# A Helical Minibinder for a Hemerythrin-like Protein

Target, a hemerythrin-like domain-containing protein from Rhizobiaceae: METTASSLTASEVRALEDKHRDLLILCLKLEELAADFDTGEIPRGIQKVAKHIEPLVAAAHTLEEQKFYPDLELHAGSCFGSLLLDQVKSEHRVDRRAARELSLTLAAVARKRCRLSLETVAHMVRGFQEAVRRHITAEQMLLQQLLNVEPETQVFPT

Starting minibinder, 63 residues: PSVPEQLVAMAQAAVADAQRRIREVRNSPEGDTEEGKAKVRRYEREVELLKGIALFVRIMFMN

Co-folded model of the target and the binder:
């Protein structure tokens, strides 16, 4: 009895869920901005929201790539799991670029230097936060399945 | 096929293989033993994980 269904500790699971919660809170703030932009309003505090986008996305991605995905790969099989990991890491790079672009766009809006209409910015905001919510939903679902796979190993790592 | 489509197909093929292994255990004398029943439960959880991976890929990459 050597392997576990998951090598994630309770602390690591909690950390992952905390990062996902932070991103969901960010999504709520982004929804509020998009609604304001729909009315033609540029609310106070855009810059504060904007500066948090990249760090929160990066923190979640780091934990996923360091803890969650390696554990998933172990249980998905090496060849299949390697292809899956390459795909999710590629998506992470795309998402980090989108996070940076949105952050810069919102900062430009806050400074009244944005070339894009507020309608276009609201679409960018909504597209980004919808992708984040979809990412979290899929990962939380998959995490539950991973934690339910029965181990064939000892509980003590070596 | 795109990489996401390949991943879904691979997961589906792995599901079919696990389901075949379940049927083989159940159709053998082993299926009546506690060891065989435990093996079936393990394969059933594997099936659910693989289905979860397929759904994850669809949600993340194929919408």
């Amino acid at each position: 009895m050597e392997t576990t269904a998951s090598s994630l500790t309770a602390s690591e699971v909690r950390a992952l869920e905390d990062k996902h919660r932070d991103l969901l809170i960010l999504c709520l703030k982004l929804e509020e901005l998009a609604a304001d932009f729909d009315t033609g309003e540029i609310p106070r505090g855009i810059q504060k929201v904007a500066k948090h986008i990249e760090p929160l996305v990066a923190a979640a991605h780091t934990l996923e790539e360091q803890k969650f995905y390696p554990d998933l790969e172990l249980h998905a099989g090496s060849c299949f799991g390697s292809l899956l990991l390459d795909q999710v890491k590629s998506e992470h790079r795309v998402d980090r670029r989108a996070a940076r672009e949105l952050s810069l766009t919102l900062a430009a809006v806050a400074r009244k230097r944005c070339r894009l209409s507020l309608e276009t910015v609201a679409h960018m905001v909504r597209g980004f936060q919808e992708a984040v919510r979809r990412h979290i939903t899929a990962e939380q679902m998959l995490l539950q399945q991973l934690l339910n796979v029965e181990p064939e190993t000892q509980v003590f790592p070596t | 096929p795109s990489v996401p489509e390949q991943l879904v197909a691979m997961a589906q093929a792995a599901v079919a293989d696990a389901q075949r292994r379940i049927r083989e255990v159940r159709n053998s004398p082993e299926g009546d033993t506690e060891e065989g029943k435990a093996k079936v439960r393990r394969y059933e959880r594997e099936v659910e994980l693989l289905k979860g991976i397929a759904l994850f890929v669809r949600i993340m990459f194929m919408n």

The site lay across the target's helices, where nonpolar residues such as Phe80, Leu84, Ala138 and Leu142 were bordered by polar ones such as His75, Gln87 and Gln145. The binder met this surface with two helices. Its positions 3 to 18 lay in helix 1, and 42 to 61 in helix 2.

All structures and binding effects described here were predicted by computation, and none was measured. Each step mutated the reference, meaning the best design so far, and was compared with it.

## Helix 2 from the rim inward

Step 1 tested R45K, at a binder arginine that formed a salt bridge with target Glu150. With R45K, predicted binding came out about equal to the reference, and arginine was kept. The lysine lay against target Asn148 instead, suggesting that the bridge was worth little, as is common for ion pairs exposed to water.

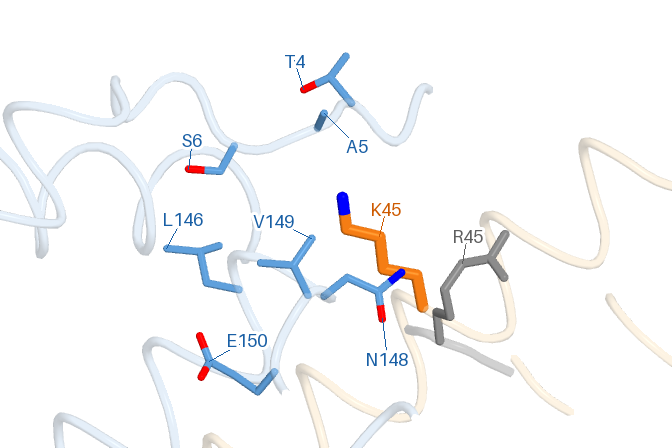
R45K near target Asn148 and Glu150, with the old side chain gray, the new one orange and target residues blue. Each close-up shows one of several predicted models, with close polar atoms joined by dashes; the description keeps to bonds found in a majority of the models.

Step 2, L49M + F56G, changed binder Leu49, which touched target His75, Gln145, Leu146 and Val149, and binder Phe56, which touched target Val88, Ala138, Glu139 and Leu142. Our model suggested that the pair severely hindered recognition, and it was discarded. No reliable bound structure emerged. Replacing an aromatic ring with glycine probably left a cavity, although the methionine may have contributed.

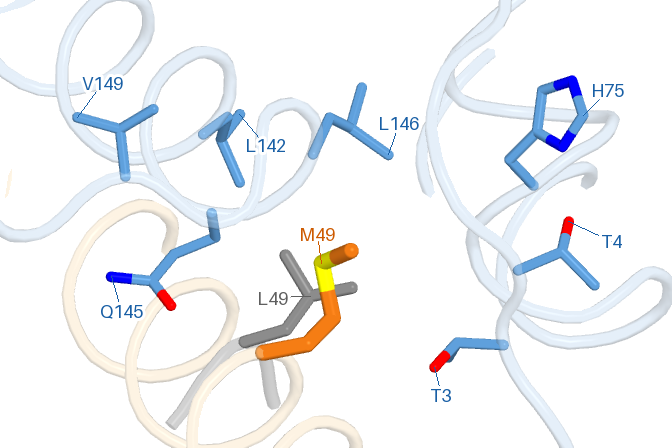
L49M with target His75, Gln145, Leu146 and Val149.

Step 3 made F56I alone, replacing the same ring between target Val88 and Leu142. The F56I form was predicted to grip the target far less tightly, so phenylalanine stayed. Again the binder could not be placed with confidence. Hydrophobicity alone was apparently insufficient, perhaps because a short, branched side chain could not fill the space of a flat ring.

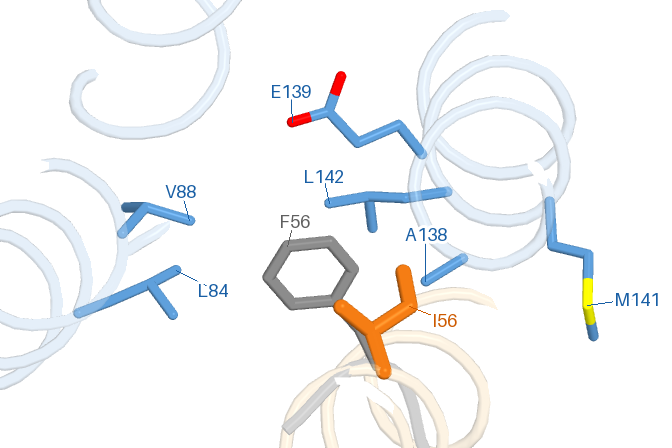
F56I among target Val88, Ala138, Glu139 and Leu142.

In step 4, E48H + M60R, binder Glu48 had grazed target Gln145, while binder Met60 had rested on target His135 and Ala138. Computed binding came out weaker than for the reference, which stood. His48 packed against Gln145, and Arg60 formed hydrogen bonds to target Tyr69, His92 and His135 and a salt bridge to Glu139. However, binder Leu49 lost Gln145, and binder Ile59 lost its backbone hydrogen bond to target Arg134. The new polar bonds may not have repaid the cost of stripping water from a charge.

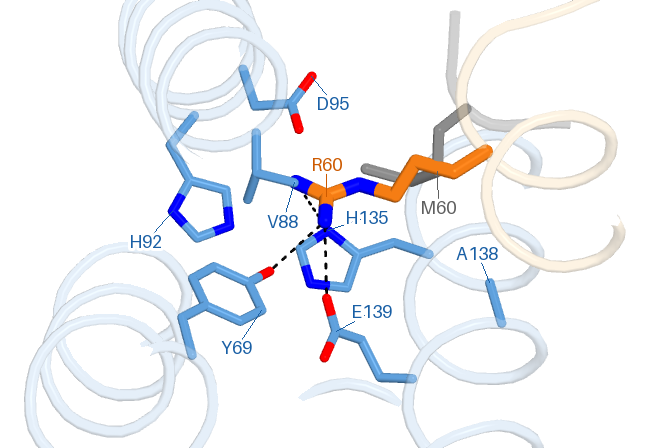
M60R with target Tyr69, His92, His135 and Glu139.

## Helix 1 and the target's Phe80 patch

Step 5, L7F + I59W, enlarged binder Leu7, which lay on target Phe80, Leu83, Leu84 and Gln87, and binder Ile59, which met target Arg134 and Ala138. Our model suggested that the pair hindered recognition, and neither mutation was kept. Phe7 traded Phe80 and Gln87 for target Cys79 and Gly81, while Trp59 added target Thr137. The binder shifted, drawing its Met10 and Ile53 off Phe80, so the added bulk probably disturbed how the helices sat.

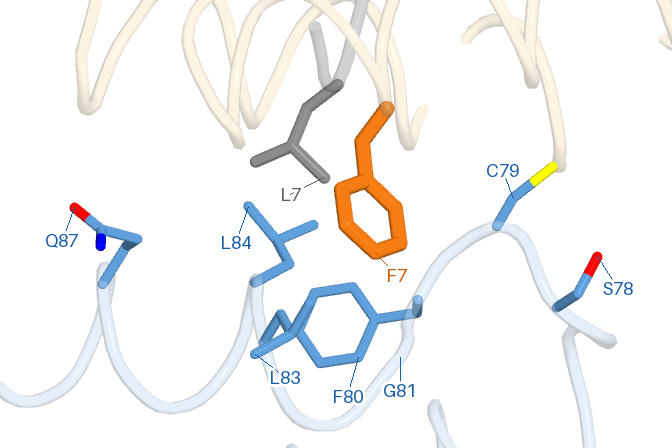
L7F with target Cys79, Phe80, Leu83 and Leu84.

Step 6 combined A11W + V57F. Binder Ala11 had packed against target Phe80, and binder Val57 had just reached target Leu84. This form was predicted to grip far less tightly and was dropped. No dependable complex was available to inspect, but either ring may have been too large for the space between the proteins.

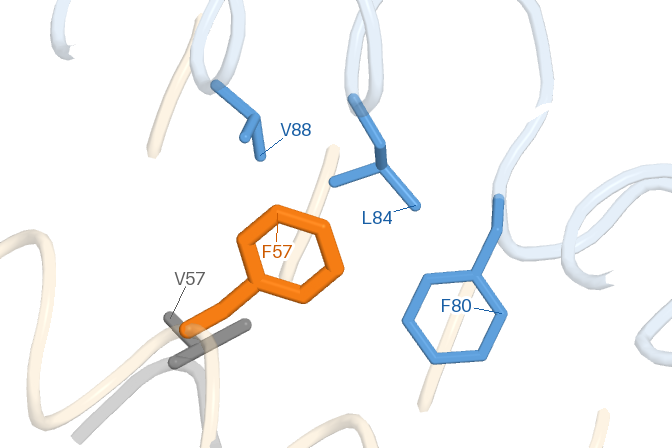
V57F beside target Phe80, Leu84 and Val88.

## Around target Met141, Gln145 and Phe80

Step 7, R42K + G52P, altered binder Arg42, which touched target Glu152, and binder Gly52, which skimmed target Met141 and Leu142. With this pair, modelled binding came out weaker, and the reference remained. Lys42 found no stable partner. Pro52 reached target Gln145, but binder Leu49 lost both that residue and target Leu146. Proline lacks the backbone hydrogen that a helix needs, so distortion of helix 2 was a plausible cause.

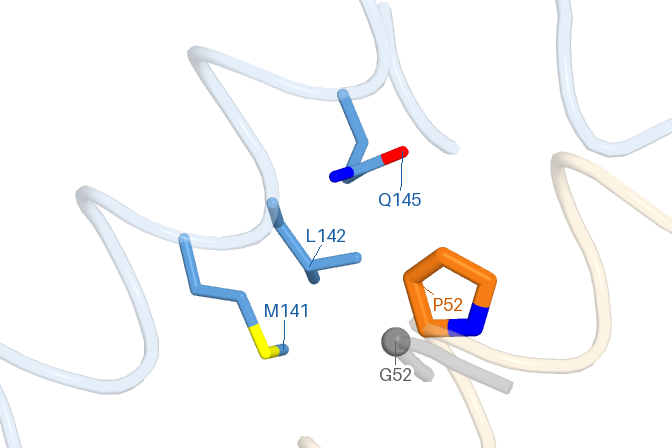
G52P facing target Met141, Leu142 and Gln145.

Step 8, M10E, put a charge where binder Met10 touched target Phe80. Our model suggested little effect on recognition, and methionine was retained. Glu10 still lay against the ring, although binder Pro4 slipped off target Gln87. The nonpolar stem of glutamate probably supplied enough of the original packing.

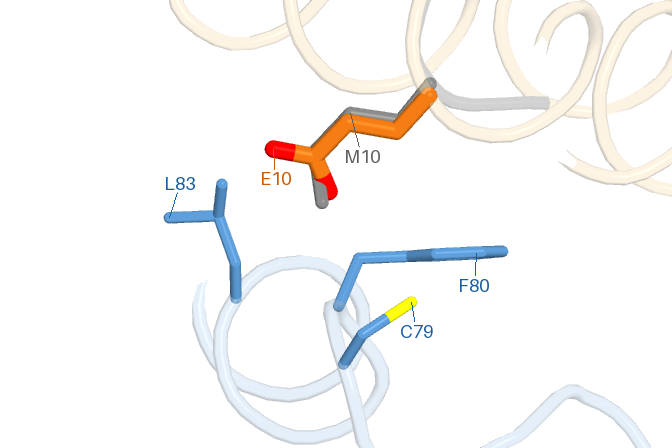
M10E near target Cys79, Phe80 and Leu83.

Step 9, L55R, replaced a binder leucine resting on target Met141. The L55R form was predicted to grip about as tightly, leaving the reference unchanged. Arg55 kept the contact, while binder Pro4 again lost target Gln87. Arginine could presumably lay its carbon chain on the methionine and leave its charge in water.

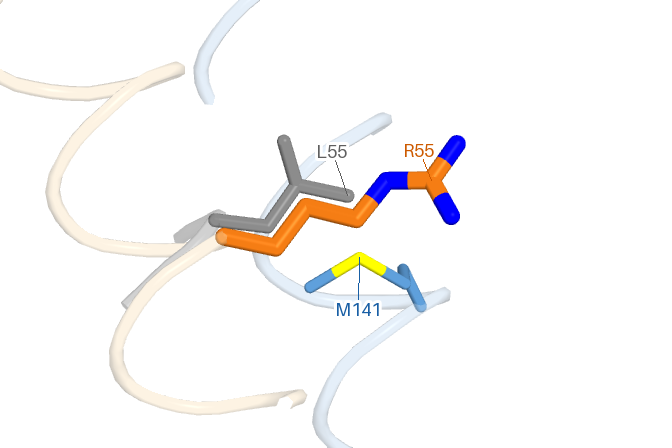
L55R beside target Met141.

Step 10 made L50W, at a binder leucine that only brushed target Phe80. With L50W, predicted binding came out far stronger, and this variant became the reference. Trp50 packed against target Ala76 and Phe80, its broad indole apparently covering surface that leucine could scarcely reach. Elsewhere, binder Phe56 exchanged target Val88 for Tyr69, binder Phe61 gained target Leu84, and binder Leu49 lost target Gln145.

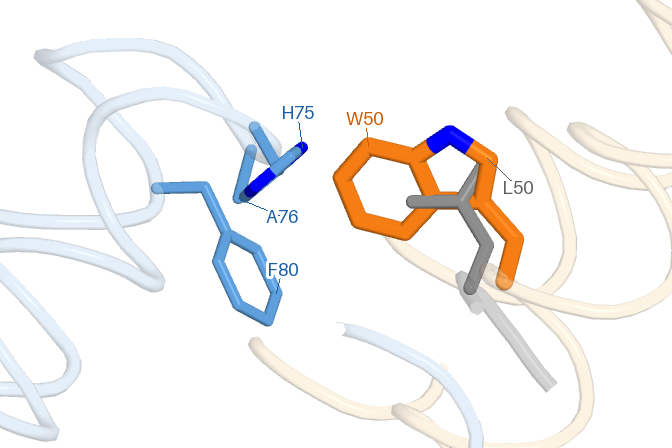
L50W with target His75, Ala76 and Phe80.

## The helix ends and the flanks of the site

Step 11, P4T + I59Y, changed binder Pro4, on target Gln87, and binder Ile59, on target Arg134 and Ala138. Our model suggested poorer recognition, and the pair was set aside. Thr4 hardly reached Gln87. Tyr59 added target Thr137 but lacked the backbone hydrogen bond to Arg134, and binder Leu55 left target Met141. Either mutation could have loosened this end of the interface.

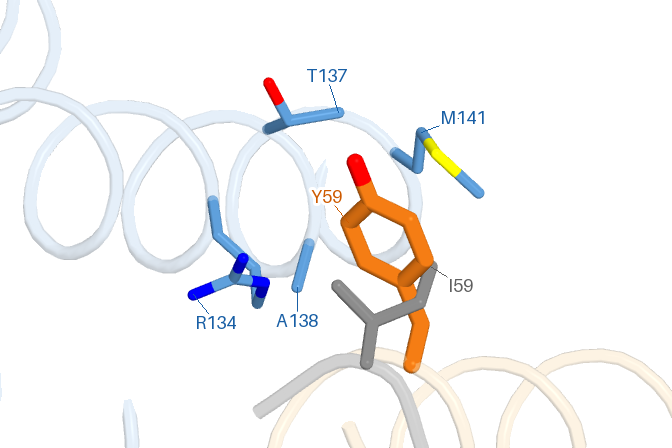
I59Y with target Arg134, Thr137 and Ala138.

In step 12, M10G + L49Y, binder Met10 had touched target Phe80, and binder Leu49 target Leu146. This form was expected to grip less tightly and was not carried forward. Gly10 made only glancing contact, while Tyr49 packed against target His75 and Leu146 and hydrogen-bonded to the backbone of target Leu72. The binder shifted, losing the contacts with target Tyr69 and Leu84 gained in step 10. Tyrosine's bulk or glycine's flexibility may have been responsible.

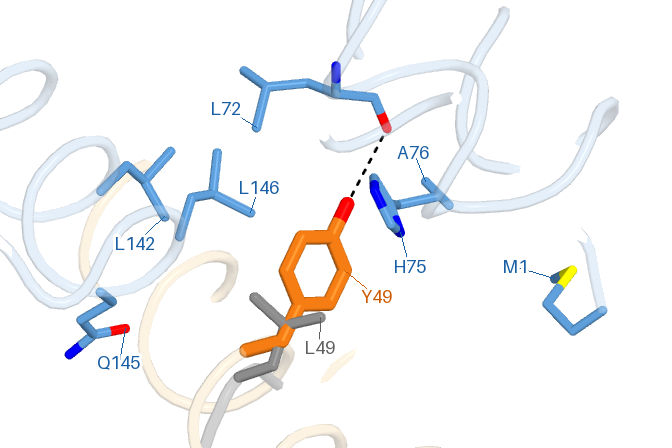
L49Y near target Leu72, His75 and Leu146.

Step 13, L7F + I59N, returned to binder Leu7, on target Phe80, Leu83 and Leu84, and binder Ile59, on target Arg134 and Ala138. Computed binding came out far weaker, so the reference held. No trustworthy placement was found. Phe7 may have crowded its patch while polar Asn59 gave up nonpolar packing, but their effects could not be separated.

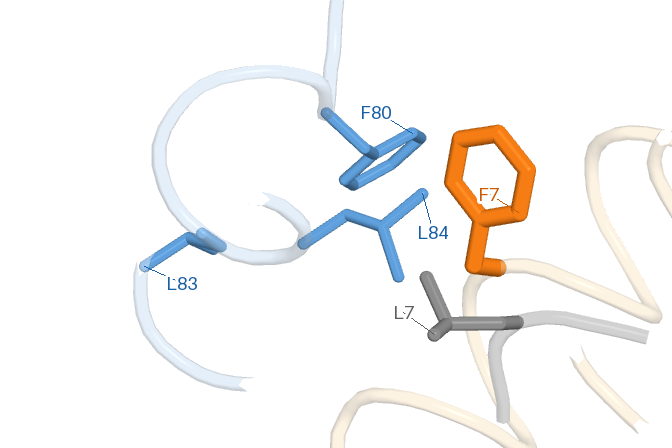
L7F facing target Phe80, Leu83 and Leu84.

## The middle of helix 2

Step 14, G52A, added a methyl group where binder Gly52 lightly touched target Leu142. Our model suggested that G52A enhanced recognition, and it joined L50W in the reference. Ala52 met target Gln145, and binder Leu49 regained target Gln145 and Val149, though binder Phe56 lost target Leu84. Proline had also reached Gln145 in step 7, so alanine's advantage probably lay in making the contact while steadying the helix.

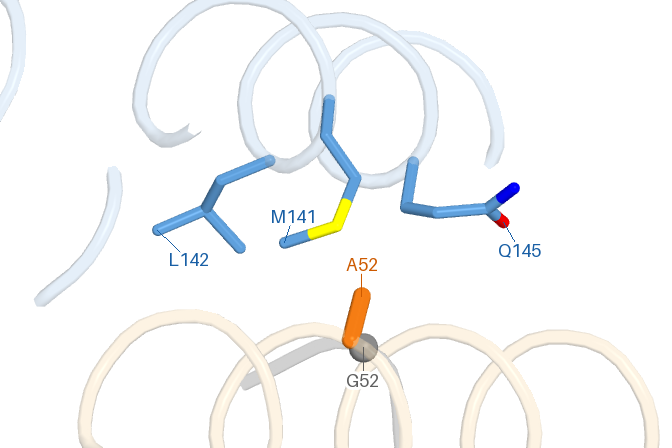
G52A with target Met141, Leu142 and Gln145.

Step 15 paired L7V + I53L. Binder Leu7 had lain on target Phe80, Leu83 and Leu84, and binder Ile53 on target Leu72 and Phe80. This form was predicted to grip far less tightly and was rejected. Val7 had no lasting contact, and Leu53 exchanged Leu72 for target Leu142. The binder shifted, and its new polar links, including a salt bridge from Arg45 to target Glu150, did not compensate. Valine was probably too short for its patch, although Leu53 may also have altered the fit.

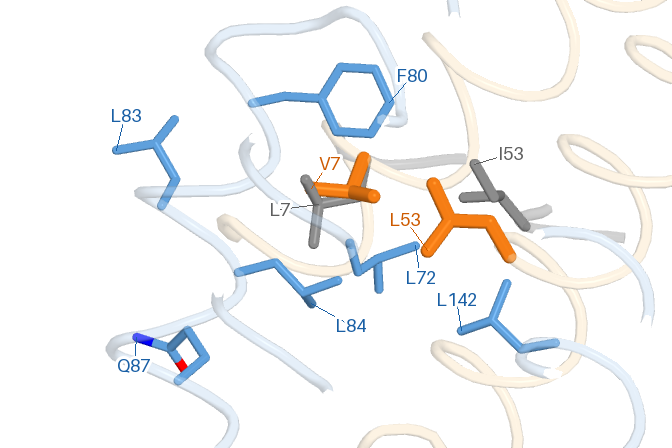
L7V + I53L with target Leu72, Phe80, Leu83, Leu84 and Leu142.

Step 16, A18Y + I53A, changed binder Ala18, which had no steady partner on the target, and binder Ile53, still on target Leu72 and Phe80. With this pair, predicted binding came out stronger, and both mutations entered the reference. Tyr18 made no persistent target contact, and Ala53 only grazed target Phe80 and Leu142. However, binder Met10 gained target Cys79, and target His75 received a hydrogen bond from binder Glu46 and packing from binder Leu49. The smaller side chain may have let its neighbors settle closer, or Tyr18 may have supported the binder's fold.

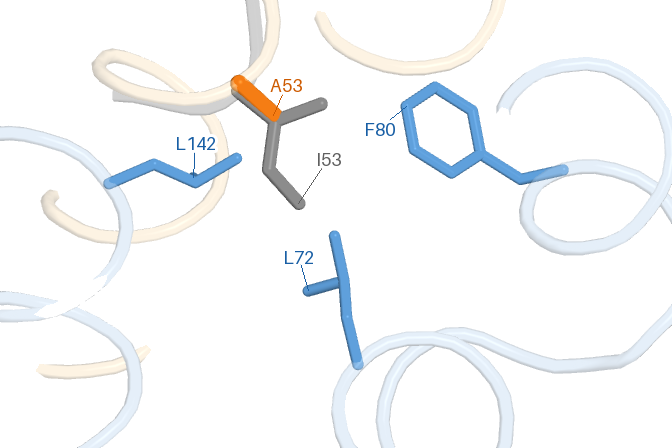
I53A among target Leu72, Phe80 and Leu142.

## From the rims to the Phe80 patch

Step 17, P4R + I59L, replaced binder Pro4, against target Gln87, and binder Ile59, against target Arg134 and Ala138. Our model suggested that the pair hindered recognition, and it was not adopted. Arg4 held no stable contact and Leu59 kept only Ala138, although binder Val3 gained target Leu83. Lost packing at either mutated position could have explained the result.

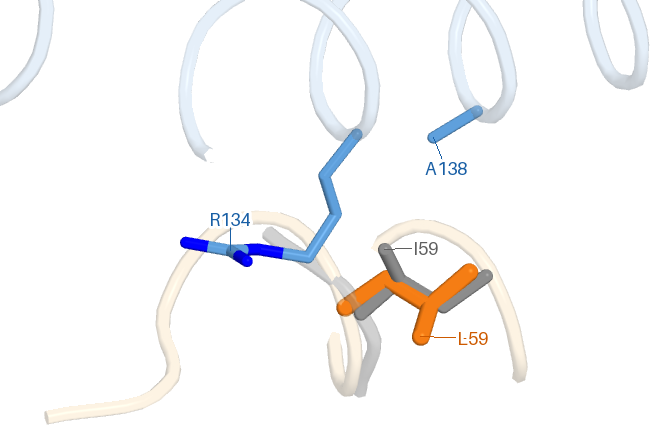
I59L beside target Arg134 and Ala138.

Step 18, E46T, shortened the binder glutamate that hydrogen-bonded to target His75 and touched target Val149. The E46T form was predicted to grip about as tightly, and glutamate stayed. Thr46 lost the bond and scarcely reached Val149, while binder Ala53 settled onto target Phe80. The hydrogen bond therefore seemed dispensable, making it an unlikely main cause of the gain in step 16.

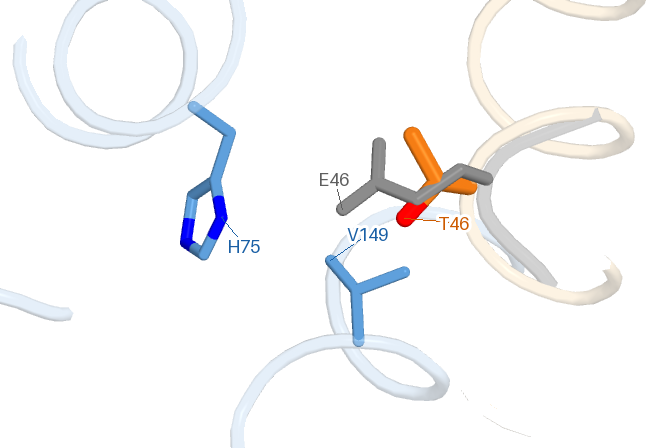
E46T near target His75 and Val149.

Step 19, L7M + W50I, changed binder Leu7, on target Phe80, Leu83 and Leu84, and binder Trp50, on target Ala76 and Phe80. Modelled binding came out far weaker, and the reference was kept. Met7 preserved leucine's partners, whereas Ile50 merely brushed target His75, and binder Ile59 lost target Arg134 and Ala138. Removal of the indole was the likelier cause, in keeping with step 10, though L7M was never tested alone.

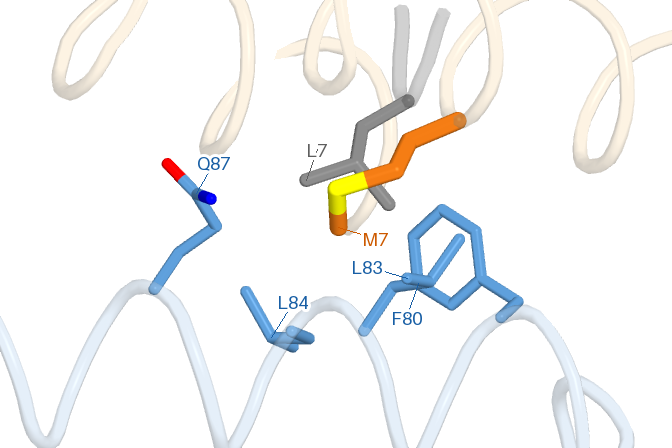
L7M with target Phe80, Leu83 and Leu84.

## The whole interface

The best design was that of step 16, carrying A18Y + L50W + G52A + I53A, and its predicted binding was far stronger than that of the start.

Final sequence: PSVPEQLVAMAQAAVADYQRRIREVRNSPEGDTEEGKAKVRRYEREVELWKAAALFVRIMFMN

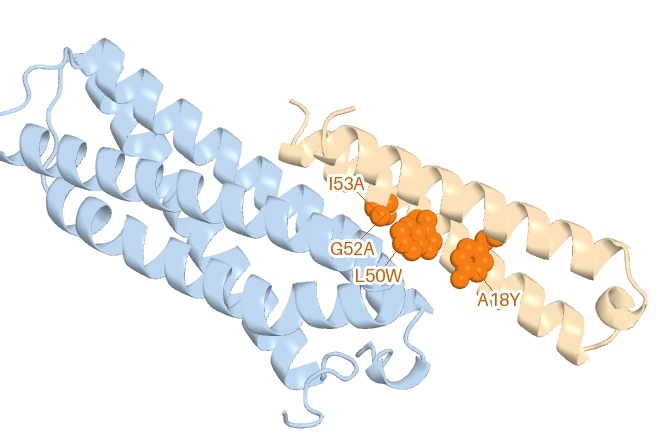
The final complex, with the target pale blue, the binder pale orange and the side chains of A18Y + L50W + G52A + I53A as orange spheres.

The predictions favored large aromatic side chains on binder helix 2: Trp50 over target Ala76 and Phe80, and Phe56 among target Tyr69, Leu84, Ala138, Glu139 and Leu142. They also favored a small, helix-forming alanine at binder position 52. Single mutations supported each of these choices. Paired mutations pointed, less certainly, to medium-sized aliphatic residues at binder Leu7, Leu49 and Ile59, to keeping Pro4 and uncharged Met60, and to Ala53 together with Tyr18.

Binder positions 10 and 55 tolerated charge, and the polar bonds made by positions 45 and 46 appeared optional. The predictions argued against shrinking either aromatic anchor and, on evidence from pairs, against proline at 52, valine at 7, or bulky rings at 7, 11, 49, 57 and 59. Overall, they favored closely fitted nonpolar packing over additional hydrogen bonds and salt bridges.